Target, a LytTR family transcriptional regulator DNA-binding domain-containing protein from Faecalibacillus intestinalis (possibly a single domain of it): MNDMIFDSLIVQPFYFIRKDNFDRDMKIACTLIQKYINKNHKIITFDFNGKKTAIQLSDIIYLESFLHEITIHAPFNDYKYSSTFNKMMSLINSTNIIRIQKSYAVNLFWVKEIYKEELLLRNGVTLKIGKKYQQDVLASYKEYLLK

Starting design, an 87-residue minibinder: ESLPKILEKLGLKPEDLLFIPYIPGKGNISDEEAAKRIEKMYVQQPLSLLAKTISQFEKLVKKYNNKDLKENLEIVEKAYEKKKRSQ

The predicted pose of the binder on its target:
Amino acid sequence: MNDMIFDSLIVQPFYFIRKDNFDRDMKIACTLIQKYINKNHKIITFDFNGKKTAIQLSDIIYLESFLHEITIHAPFNDYKYSSTFNKMMSLINSTNIIRIQKSYAVNLFWVKEIYKEELLLRNGVTLKIGKKYQQDVLASYKEYLLK
Amino acid sequence: ESLPKILEKLGLKPEDLLFIPYIPGKGNISDEEAAKRIEKMYVQQPLSLLAKTISQFEKLVKKYNNKDLKENLEIVEKAYEKKKRSQ
């Protein structure tokens, strides 16, 4: 298992804000942050029964399916929609959102640590990885860290 | 090892930037005012970026046990909680 490779790829600073060059460094930092956000910027719009809701892709923590209802777990509330899992995944259309078992998908952006049979999300939630999904989940996470 | 030297060892490109640490020291701005401006900048960023930044600082603090990294973690944590309440 290559857990050490994943740890070495997590921290990638290029620039820093110095007190003795603060205004210039702050401007450069904001520009670099905006470049990073633009790589990941995507707004997903849902229109269910006349209700229109826009969710930024980066605010999706994980998806949960139960009885034809999809729950989108976000940092400050949950969004529930009548849909199939496959339909919701197609609508989101992002390689950052991956299936980890029959009824769950996670946003790799929110993964803090990954283990053989489970993963820990940044918000403290732990989710099990289905046996069928374990190899694909590890491969997707590795590929995500290399981006 | 000092924070600037730790950062230089990481050798990263600008377009791959995931976090930008503040380096305390001598300058025209007070530490309190610098921290306030950096917090304000973070509050304007997506919550997912703040969460990832916190995770990265947590790993650095654990690995290097550096006072300046701990202060940076506190700034972004404060911004995360502030943004979370405003939504």

The site on the target included a loop running from Pro13 to Asp20, a helical stretch from Phe22 to Lys39, and a mostly aromatic surface around Phe76, Phe109, Trp110, Arg122 and Tyr144. Every structure and every effect on binding described here came from calculation, with nothing measured. Each variant was made from the working design, the best up to that point, and compared with it. All changes were in the binder, which began without a reliable pose on the target.

## Variant 1

P14K/M41Q put a positive charge in a loop and a polar amide in helix 2, replacing nonpolar residues with no assignable contacts. Computed binding went down. The variant had no reliable pose either, so contacts could not explain the drop.

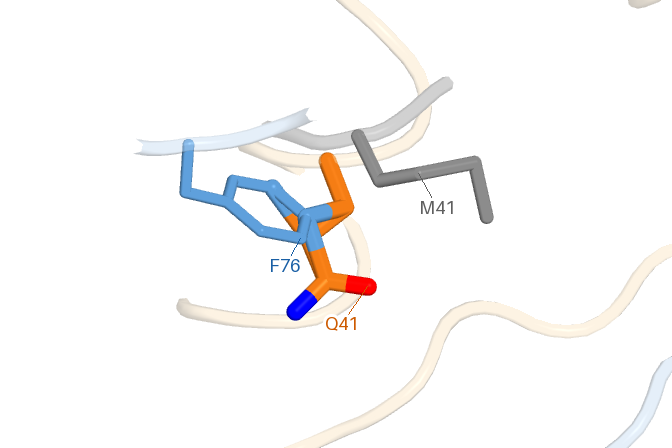
M41Q near target Phe76, with the old side chain in gray, the new one in orange and target residues in blue. Throughout, dashed lines are the polar contacts of just the one model drawn; the text goes by what most predictions agree on, which may be fewer bonds.

## Variant 2

L7F/L10Q/I29Q/E58K swapped two helix 1 leucines for an aromatic and a polar residue, made a loop isoleucine polar and reversed a charge in helix 3. None of the old residues had a known partner. The calculation disfavored the set, and the binder's placement remained uncertain.

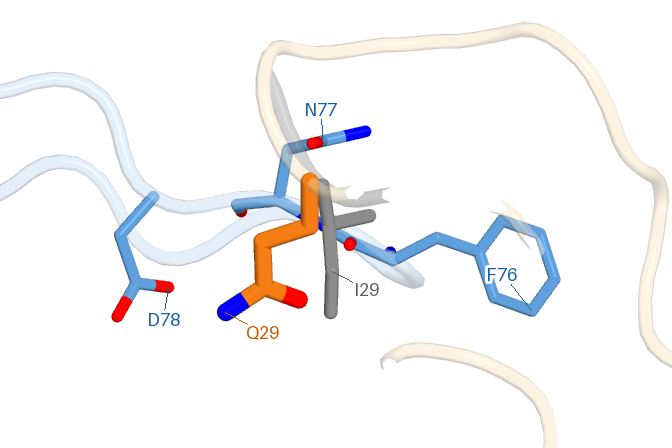
I29Q with target Phe76, Asn77 and Asp78.

## Variant 3

K26Y/I54E exchanged a loop lysine for an aromatic ring and a helix 3 isoleucine for an acid, again at positions without established contacts. Computed binding fell. No dependable interface emerged to show why.

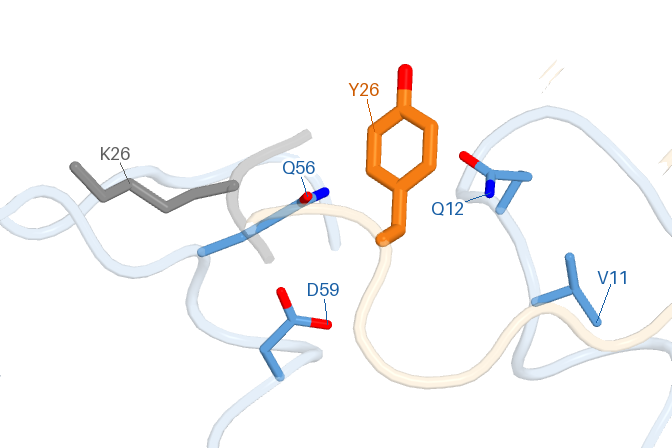
K26Y with target Val11, Gln12, Gln56 and Asp59.

## Variant 4

P46D/L49N made helix 3 and the loop leading into it more polar. What Pro46 and Leu49 touched was unknown. The pair was disfavored by the calculation and still gave no settled pose. Losing nonpolar surface may have mattered, but no contacts were available to support that.

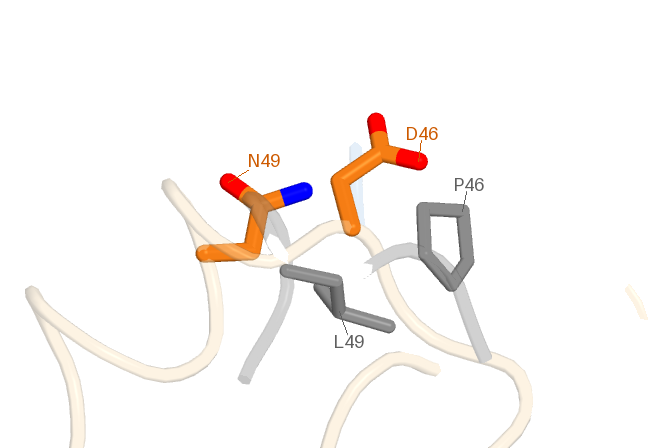
L49N and P46D, with no target residue close enough to draw.

## Variant 5

P14L/I38V removed a proline's constraint on a loop and shortened a helix 2 side chain by one carbon. Neither old residue had a defined contact. Computed binding went down, for reasons the unresolved pose could not reveal.

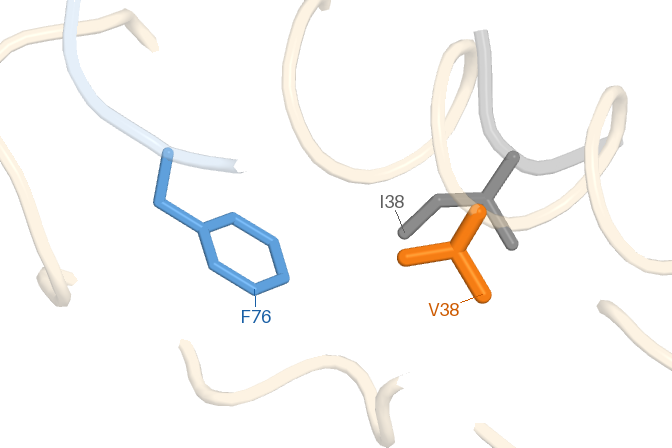
I38V near target Phe76.

## Variant 6

L10M/Q56F/L60I/Q87E combined conservative swaps in helices 1 and 3 with a new aromatic in helix 3 and an acidic last residue. The original side chains had no identifiable partners. The calculation disfavored this variant, which also lacked a trustworthy pose, and the starting sequence remained the working design.

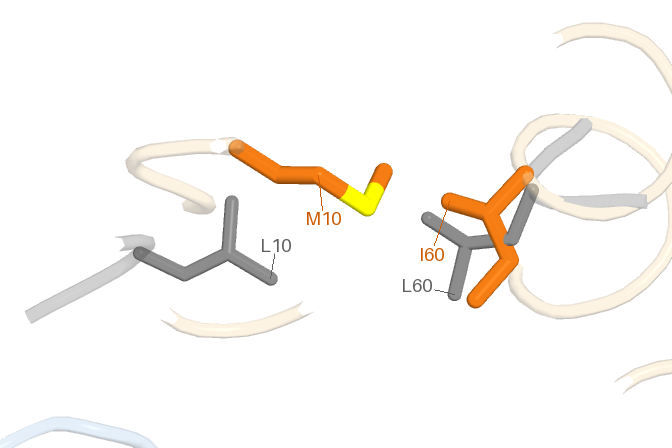
L10M and L60I, with no target residue within drawing range.

## Variant 7

L17K/L18P/R37K/S55F replaced adjacent loop leucines with lysine and proline, shortened a basic residue in helix 2 and put a phenyl ring in place of a helix 3 serine. No contacts were known for the old residues. Computed binding went up, and this became the working design.

A well-defined pose appeared. Binder Lys17 hydrogen-bonded to the backbone of target Lys147, Pro18 rested on target Tyr36, Lys37 lay against target Phe22, and Phe55 met target Lys112 and Arg122. Proline may have stiffened the loop while phenylalanine gave helix 3 a broad packing surface, although no single change could be credited.

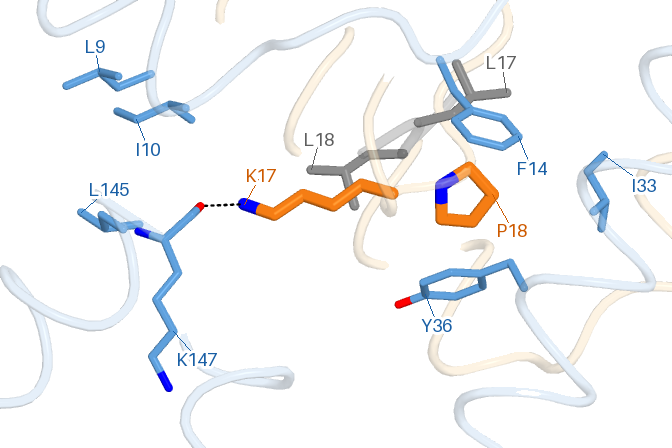
L17K and L18P with target Phe14, Ile33, Tyr36, Leu145 and Lys147.

## Variant 8

P18Y/F19E/I20V/L49V altered three consecutive loop residues and one in helix 3. Pro18 had touched target Tyr36, while Phe19 lay on target Val11 and Pro13 and paired its backbone with target Phe14. Ile20 sat among target residues Phe14 to Ile17, Ala29 and Ile33, and Leu49 leaned on target Tyr36 and Ile37.

Computed binding dropped steeply, and the defined pose was lost. Introducing an acid and trimming two aliphatic side chains in such nonpolar surroundings probably weakened the packing.

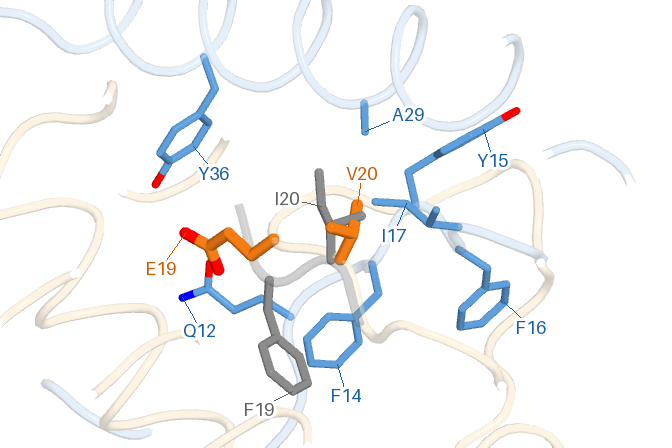
I20V and F19E with target Phe14, Tyr15, Phe16, Ile17, Ala29 and Tyr36.

## Variant 9

P14M/P21F/P24W/Q87L replaced three loop prolines and the last residue. Pro14 and Pro24 had only grazed target Phe14 and Lys19, respectively. Pro21 lay on target Pro13 and Phe16, with a backbone hydrogen bond to target Ile17, and Gln87 touched target Phe76.

The calculation disfavored the variant, which could no longer be placed reliably. Without the prolines, the loop may have been too flexible to hold its shape against the target.

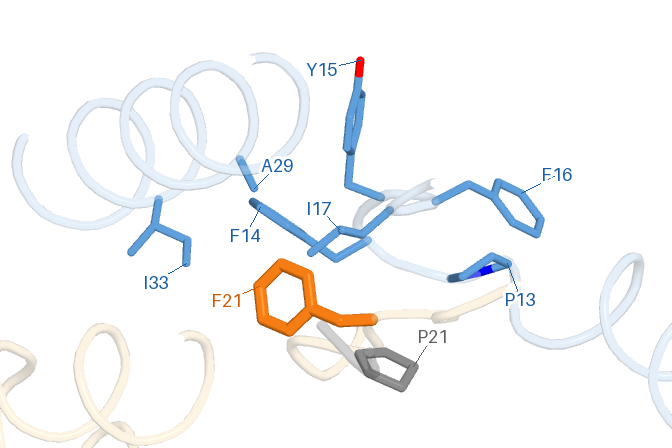
P21F with target Pro13, Phe14, Tyr15, Phe16 and Ile17.

## Variant 10

E71I/K84L turned two charged helix 4 residues hydrophobic. Glu71 had no consistent target contact, and Lys84 just brushed target Phe76. Computed binding rose, and both changes were carried into the working design.

Ile71 made no consistent contact either, and Leu84 only skimmed target Arg122, so their own contacts hardly explained the gain. The pose moved, however. Binder Leu7 reached target Phe14, and binder Pro14 and Ile20 reached target Leu32, while binder Phe19 lost its packing on target Val11 and Pro13 and its backbone bond to target Phe14. The benefit may have been indirect, through how the binder settled.

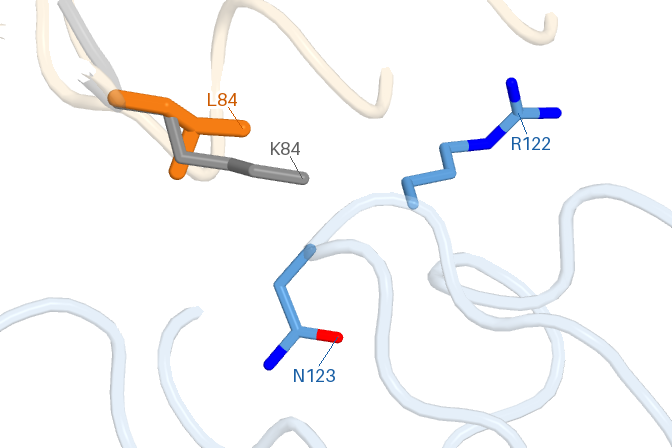
K84L near target Arg122 and Asn123.

## Variant 11

P21E/F55I put an acid in the loop and removed the helix 3 ring. Pro21 had rested on target Phe14 and Phe16, backbone-bonded to target Ile17, and Phe55 now lay against target Tyr144 and Leu145. This pair was disfavored by the calculation.

Glu21 kept the proline's contacts and added a backbone bond to target Tyr15, but Ile55 made only a glancing contact with target Arg122. The pose shifted, and the salt bridge from binder Asp16 to target Lys39 was among the losses. Isoleucine probably could not cover the surface the ring had covered.

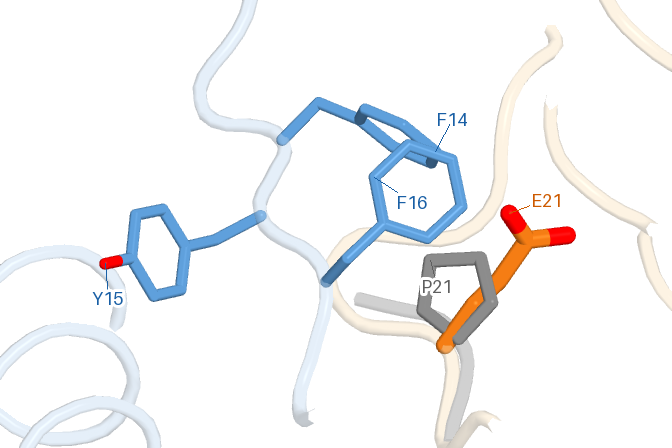
P21E with target Phe14, Tyr15 and Phe16.

## Variant 12

I20Y/G25S/L47V/F55Q changed two loop and two helix 3 positions. Ile20 had nestled among target Tyr15, Phe16, Ile17, Ala29 and Leu32, and the Gly25 backbone hydrogen-bonded to target Lys19. Leu47 touched target Pro75 and Trp110, and Phe55 covered target Tyr144 and Leu145.

Computed binding went down sharply, and no reliable pose remained. Tyrosine may have crowded the space around position 20 just as helix 3 lost nonpolar bulk, disturbing separate parts of the interface at once.

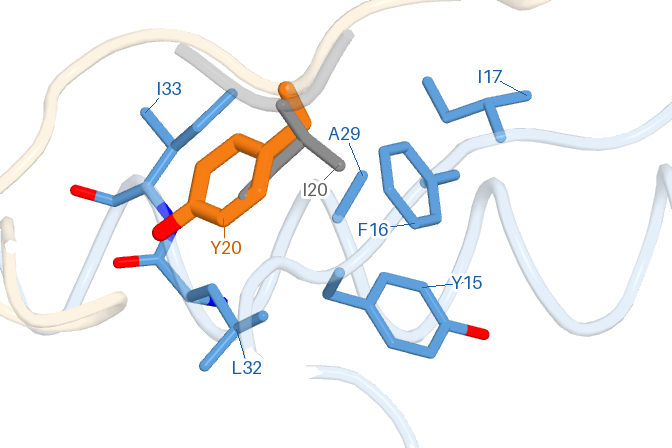
I20Y with target Tyr15, Phe16, Ile17, Ala29, Leu32 and Ile33.

## Variant 13

L7V/E8D/S48F/K59L shortened two helix 1 residues and made two in helix 3 hydrophobic. Leu7 had touched target Phe14 and Phe16, while Glu8 had no regular partner. Ser48 sat against target Ser58 and Asp59, hydrogen-bonding to the latter, and Lys59 bonded to the backbone of target Lys147. Computed binding was essentially unchanged, so the working design stayed as it was.

Val7 kept the leucine's partners, and Asp8 found none. Phe48 spread over target Tyr36, Asn40, Ser58 and Phe109, and Leu59 met target Leu145. The new packing may have offset the lost hydrogen bonds and losses elsewhere, including the bridge from binder Asp16 to target Lys39.

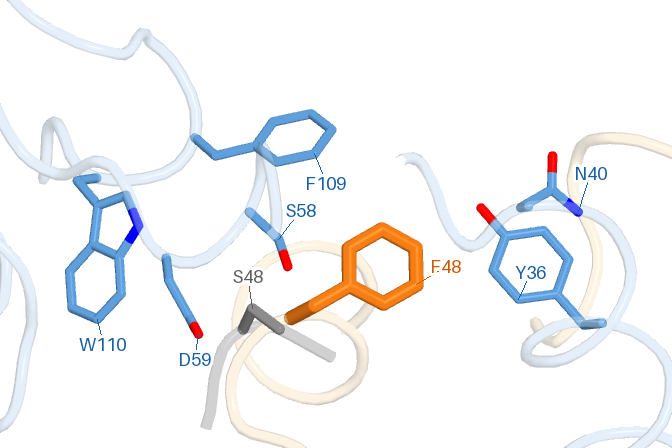
S48F with target Tyr36, Asn40, Ser58, Asp59, Phe109 and Trp110.

## Variant 14

I54T/Y80T placed threonines in helices 3 and 4. Ile54 had only brushed target Arg122, whereas Tyr80 lay against target Trp110 and Arg122 and hydrogen-bonded to the arginine's backbone. Computed binding declined.

Thr54 made firmer contact with target Arg122, but Thr80 hardly reached it, and some packing on target Phe14 and Tyr15 disappeared too. Threonine kept a hydroxyl but probably lacked the length and flat surface that let tyrosine both bond and pack.

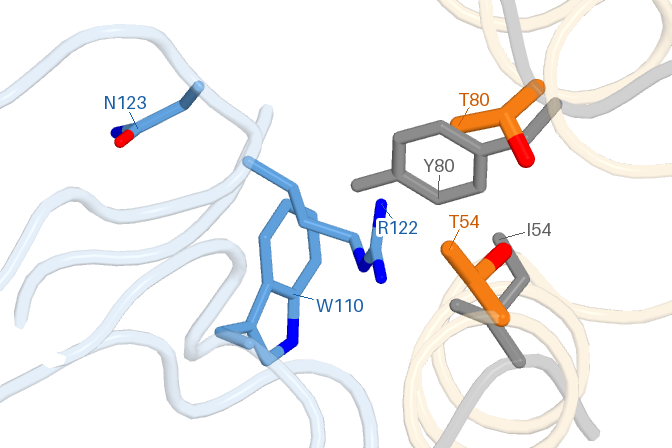
Y80T and I54T with target Trp110, Arg122 and Asn123.

## Variant 15

L49S/F55L reduced two helix 3 side chains. Leu49 had sat against target Ile33, Tyr36 and Ile37, and Phe55 against target Tyr144 and Leu145. The calculation strongly disfavored the pair, and the pose became undefined. Serine was likely too small and polar for its hydrophobic patch, and leucine may have been a poor substitute for the ring, though their effects could not be separated.

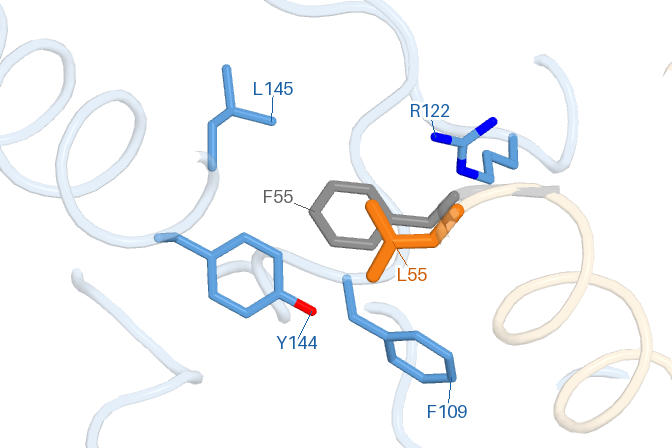
F55L with target Phe109, Arg122, Tyr144 and Leu145.

## Variant 16

E58Y/Q87Y introduced tyrosines in helix 3 and at the chain's end. Glu58 had formed a salt bridge with target Arg122, and Gln87 had touched target Phe76. Computed binding went down.

Tyr58 found no lasting partner, and Tyr87 simply kept the glutamine's contact. Binder Met41 also left target Cys30, and packing on target Phe14 thinned. Giving up the charge pair with nothing in return was a plausible cause.

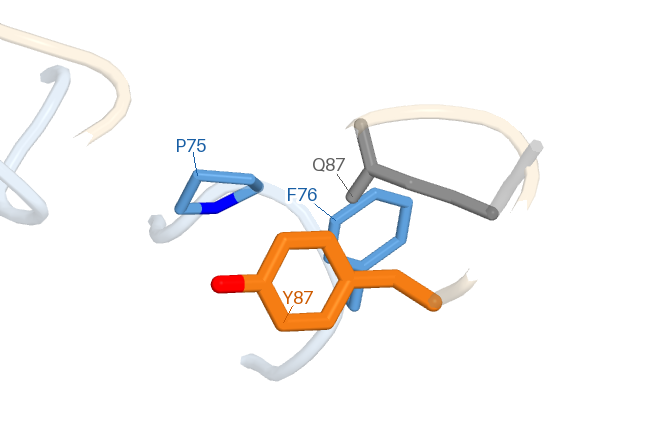
Q87Y with target Pro75 and Phe76.

## Variant 17

E8I/I23K/G27P/L49V touched helix 1, the loop and helix 3. Glu8 had no regular contact, and Gly27 only grazed target Lys19 and Asp20. Ile23 rested on target Phe16 and paired its backbone with target Ile17, while Leu49 met target Ile33, Tyr36 and Ile37. The set was disfavored by the calculation.

Ile8, Lys23 and Pro27 made no consistent contacts, and the shorter Val49 kept target Tyr36 and Ile37 but missed Ile33. Binder Leu3 gained target Phe16 as binder Ile20 lost it. Backbone pairing at position 23 may have depended on a nonpolar side chain holding the loop down.

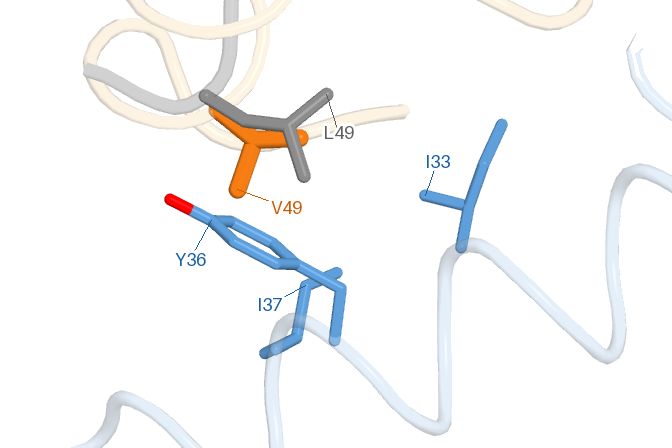
L49V with target Ile33, Tyr36 and Ile37.

## Variant 18

K17F/I20F/P21Y/S30E added three aromatics and an acid to the loop. Lys17 and Ser30 had lightly touched target Tyr36 and Lys19, respectively. Ile20 was surrounded by target Tyr15, Phe16, Ile17, Ala29 and Leu32, and Pro21 lay on target Phe14 and Phe16, backbone-bonded to target Ile17.

Computed binding fell, and the binder lost its defined placement. Neighboring rings at positions 20 and 21 may have been too bulky for a loop lying so close to the target.

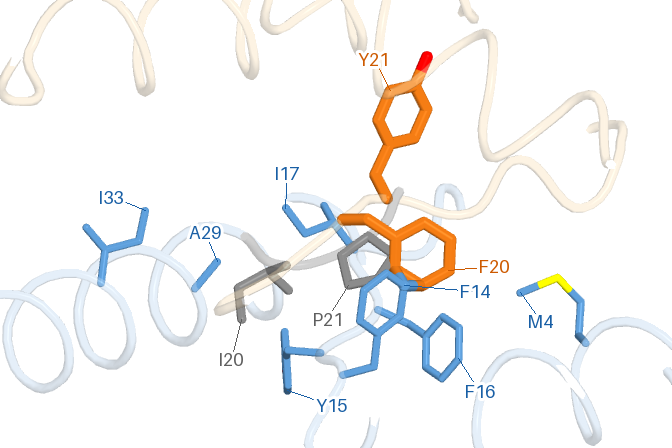
I20F and P21Y with target Phe14, Tyr15, Phe16, Ile17, Ala29 and Ile33.

## Variant 19

K13F/R85K made a loop lysine aromatic and exchanged one basic residue for another in helix 4. Neither old residue had a consistent target contact. Computed binding went up by a large margin, making this the working design.

Binder Phe13 settled onto target Pro13, while Lys85 stayed without a partner. Aromatic rings pack well against proline, so this contact may have secured the edge of the interface, although K13F was never tried alone.

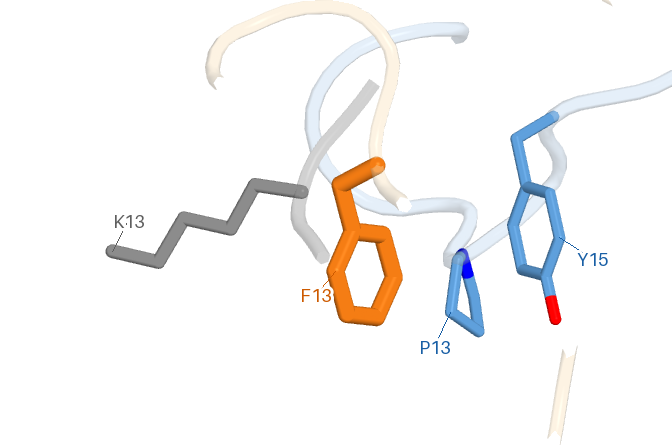
K13F with target Pro13 and Tyr15.

## The resulting design and what the target favored

Variant 19 was the best overall, with a confidently modelled interface and far higher computed binding than the start. It carried K13F/L17K/L18P/R37K/S55F/E71I/K84L/R85K.

Final sequence: ESLPKILEKLGLFPEDKPFIPYIPGKGNISDEEAAKKIEKMYVQQPLSLLAKTIFQFEKLVKKYNNKDLKINLEIVEKAYEKKLKSQ

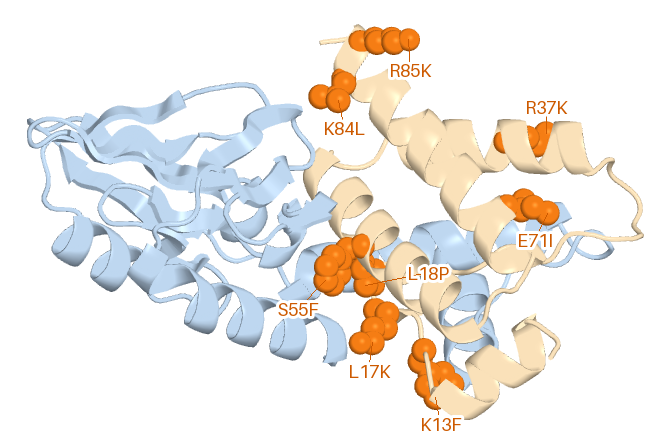
The final complex, with the target in pale blue, the binder in pale orange and side chains that differ from the start as orange spheres.

The predictions favored a binder loop laid along the target's loop, with backbone bonds from binder positions 21 and 23 to target Ile17. Its preferred side chains were an aromatic at 13 on target Pro13, proline at 18 on target Tyr36, and isoleucines at 20 and 23 against target Phe16. Variants with valine, tyrosine or phenylalanine at 20 all lost the pose. In helix 2, binder Asp31 paired with target Lys19, while Ile38 and Met41 covered the nonpolar surface around target Met26.

On helix 3, the calculation favored leucines at 47 and 49, facing target Trp110 and the Ile33, Tyr36 and Ile37 patch, respectively. It also favored phenylalanine at 55, which ended up among target Phe109, Arg122, Tyr141, Tyr144 and Leu145. Target Arg122 was best served by an acid at binder position 58 and a tyrosine at 80. Binder positions 7, 48 and 59 appeared more tolerant.

The predictions argued against shrinking positions 49, 55 or 80, removing the acid at 58, placing a charge at 23, or replacing the loop prolines with bulky residues. Because every variant combined several changes, these preferences remained inferences about individual positions.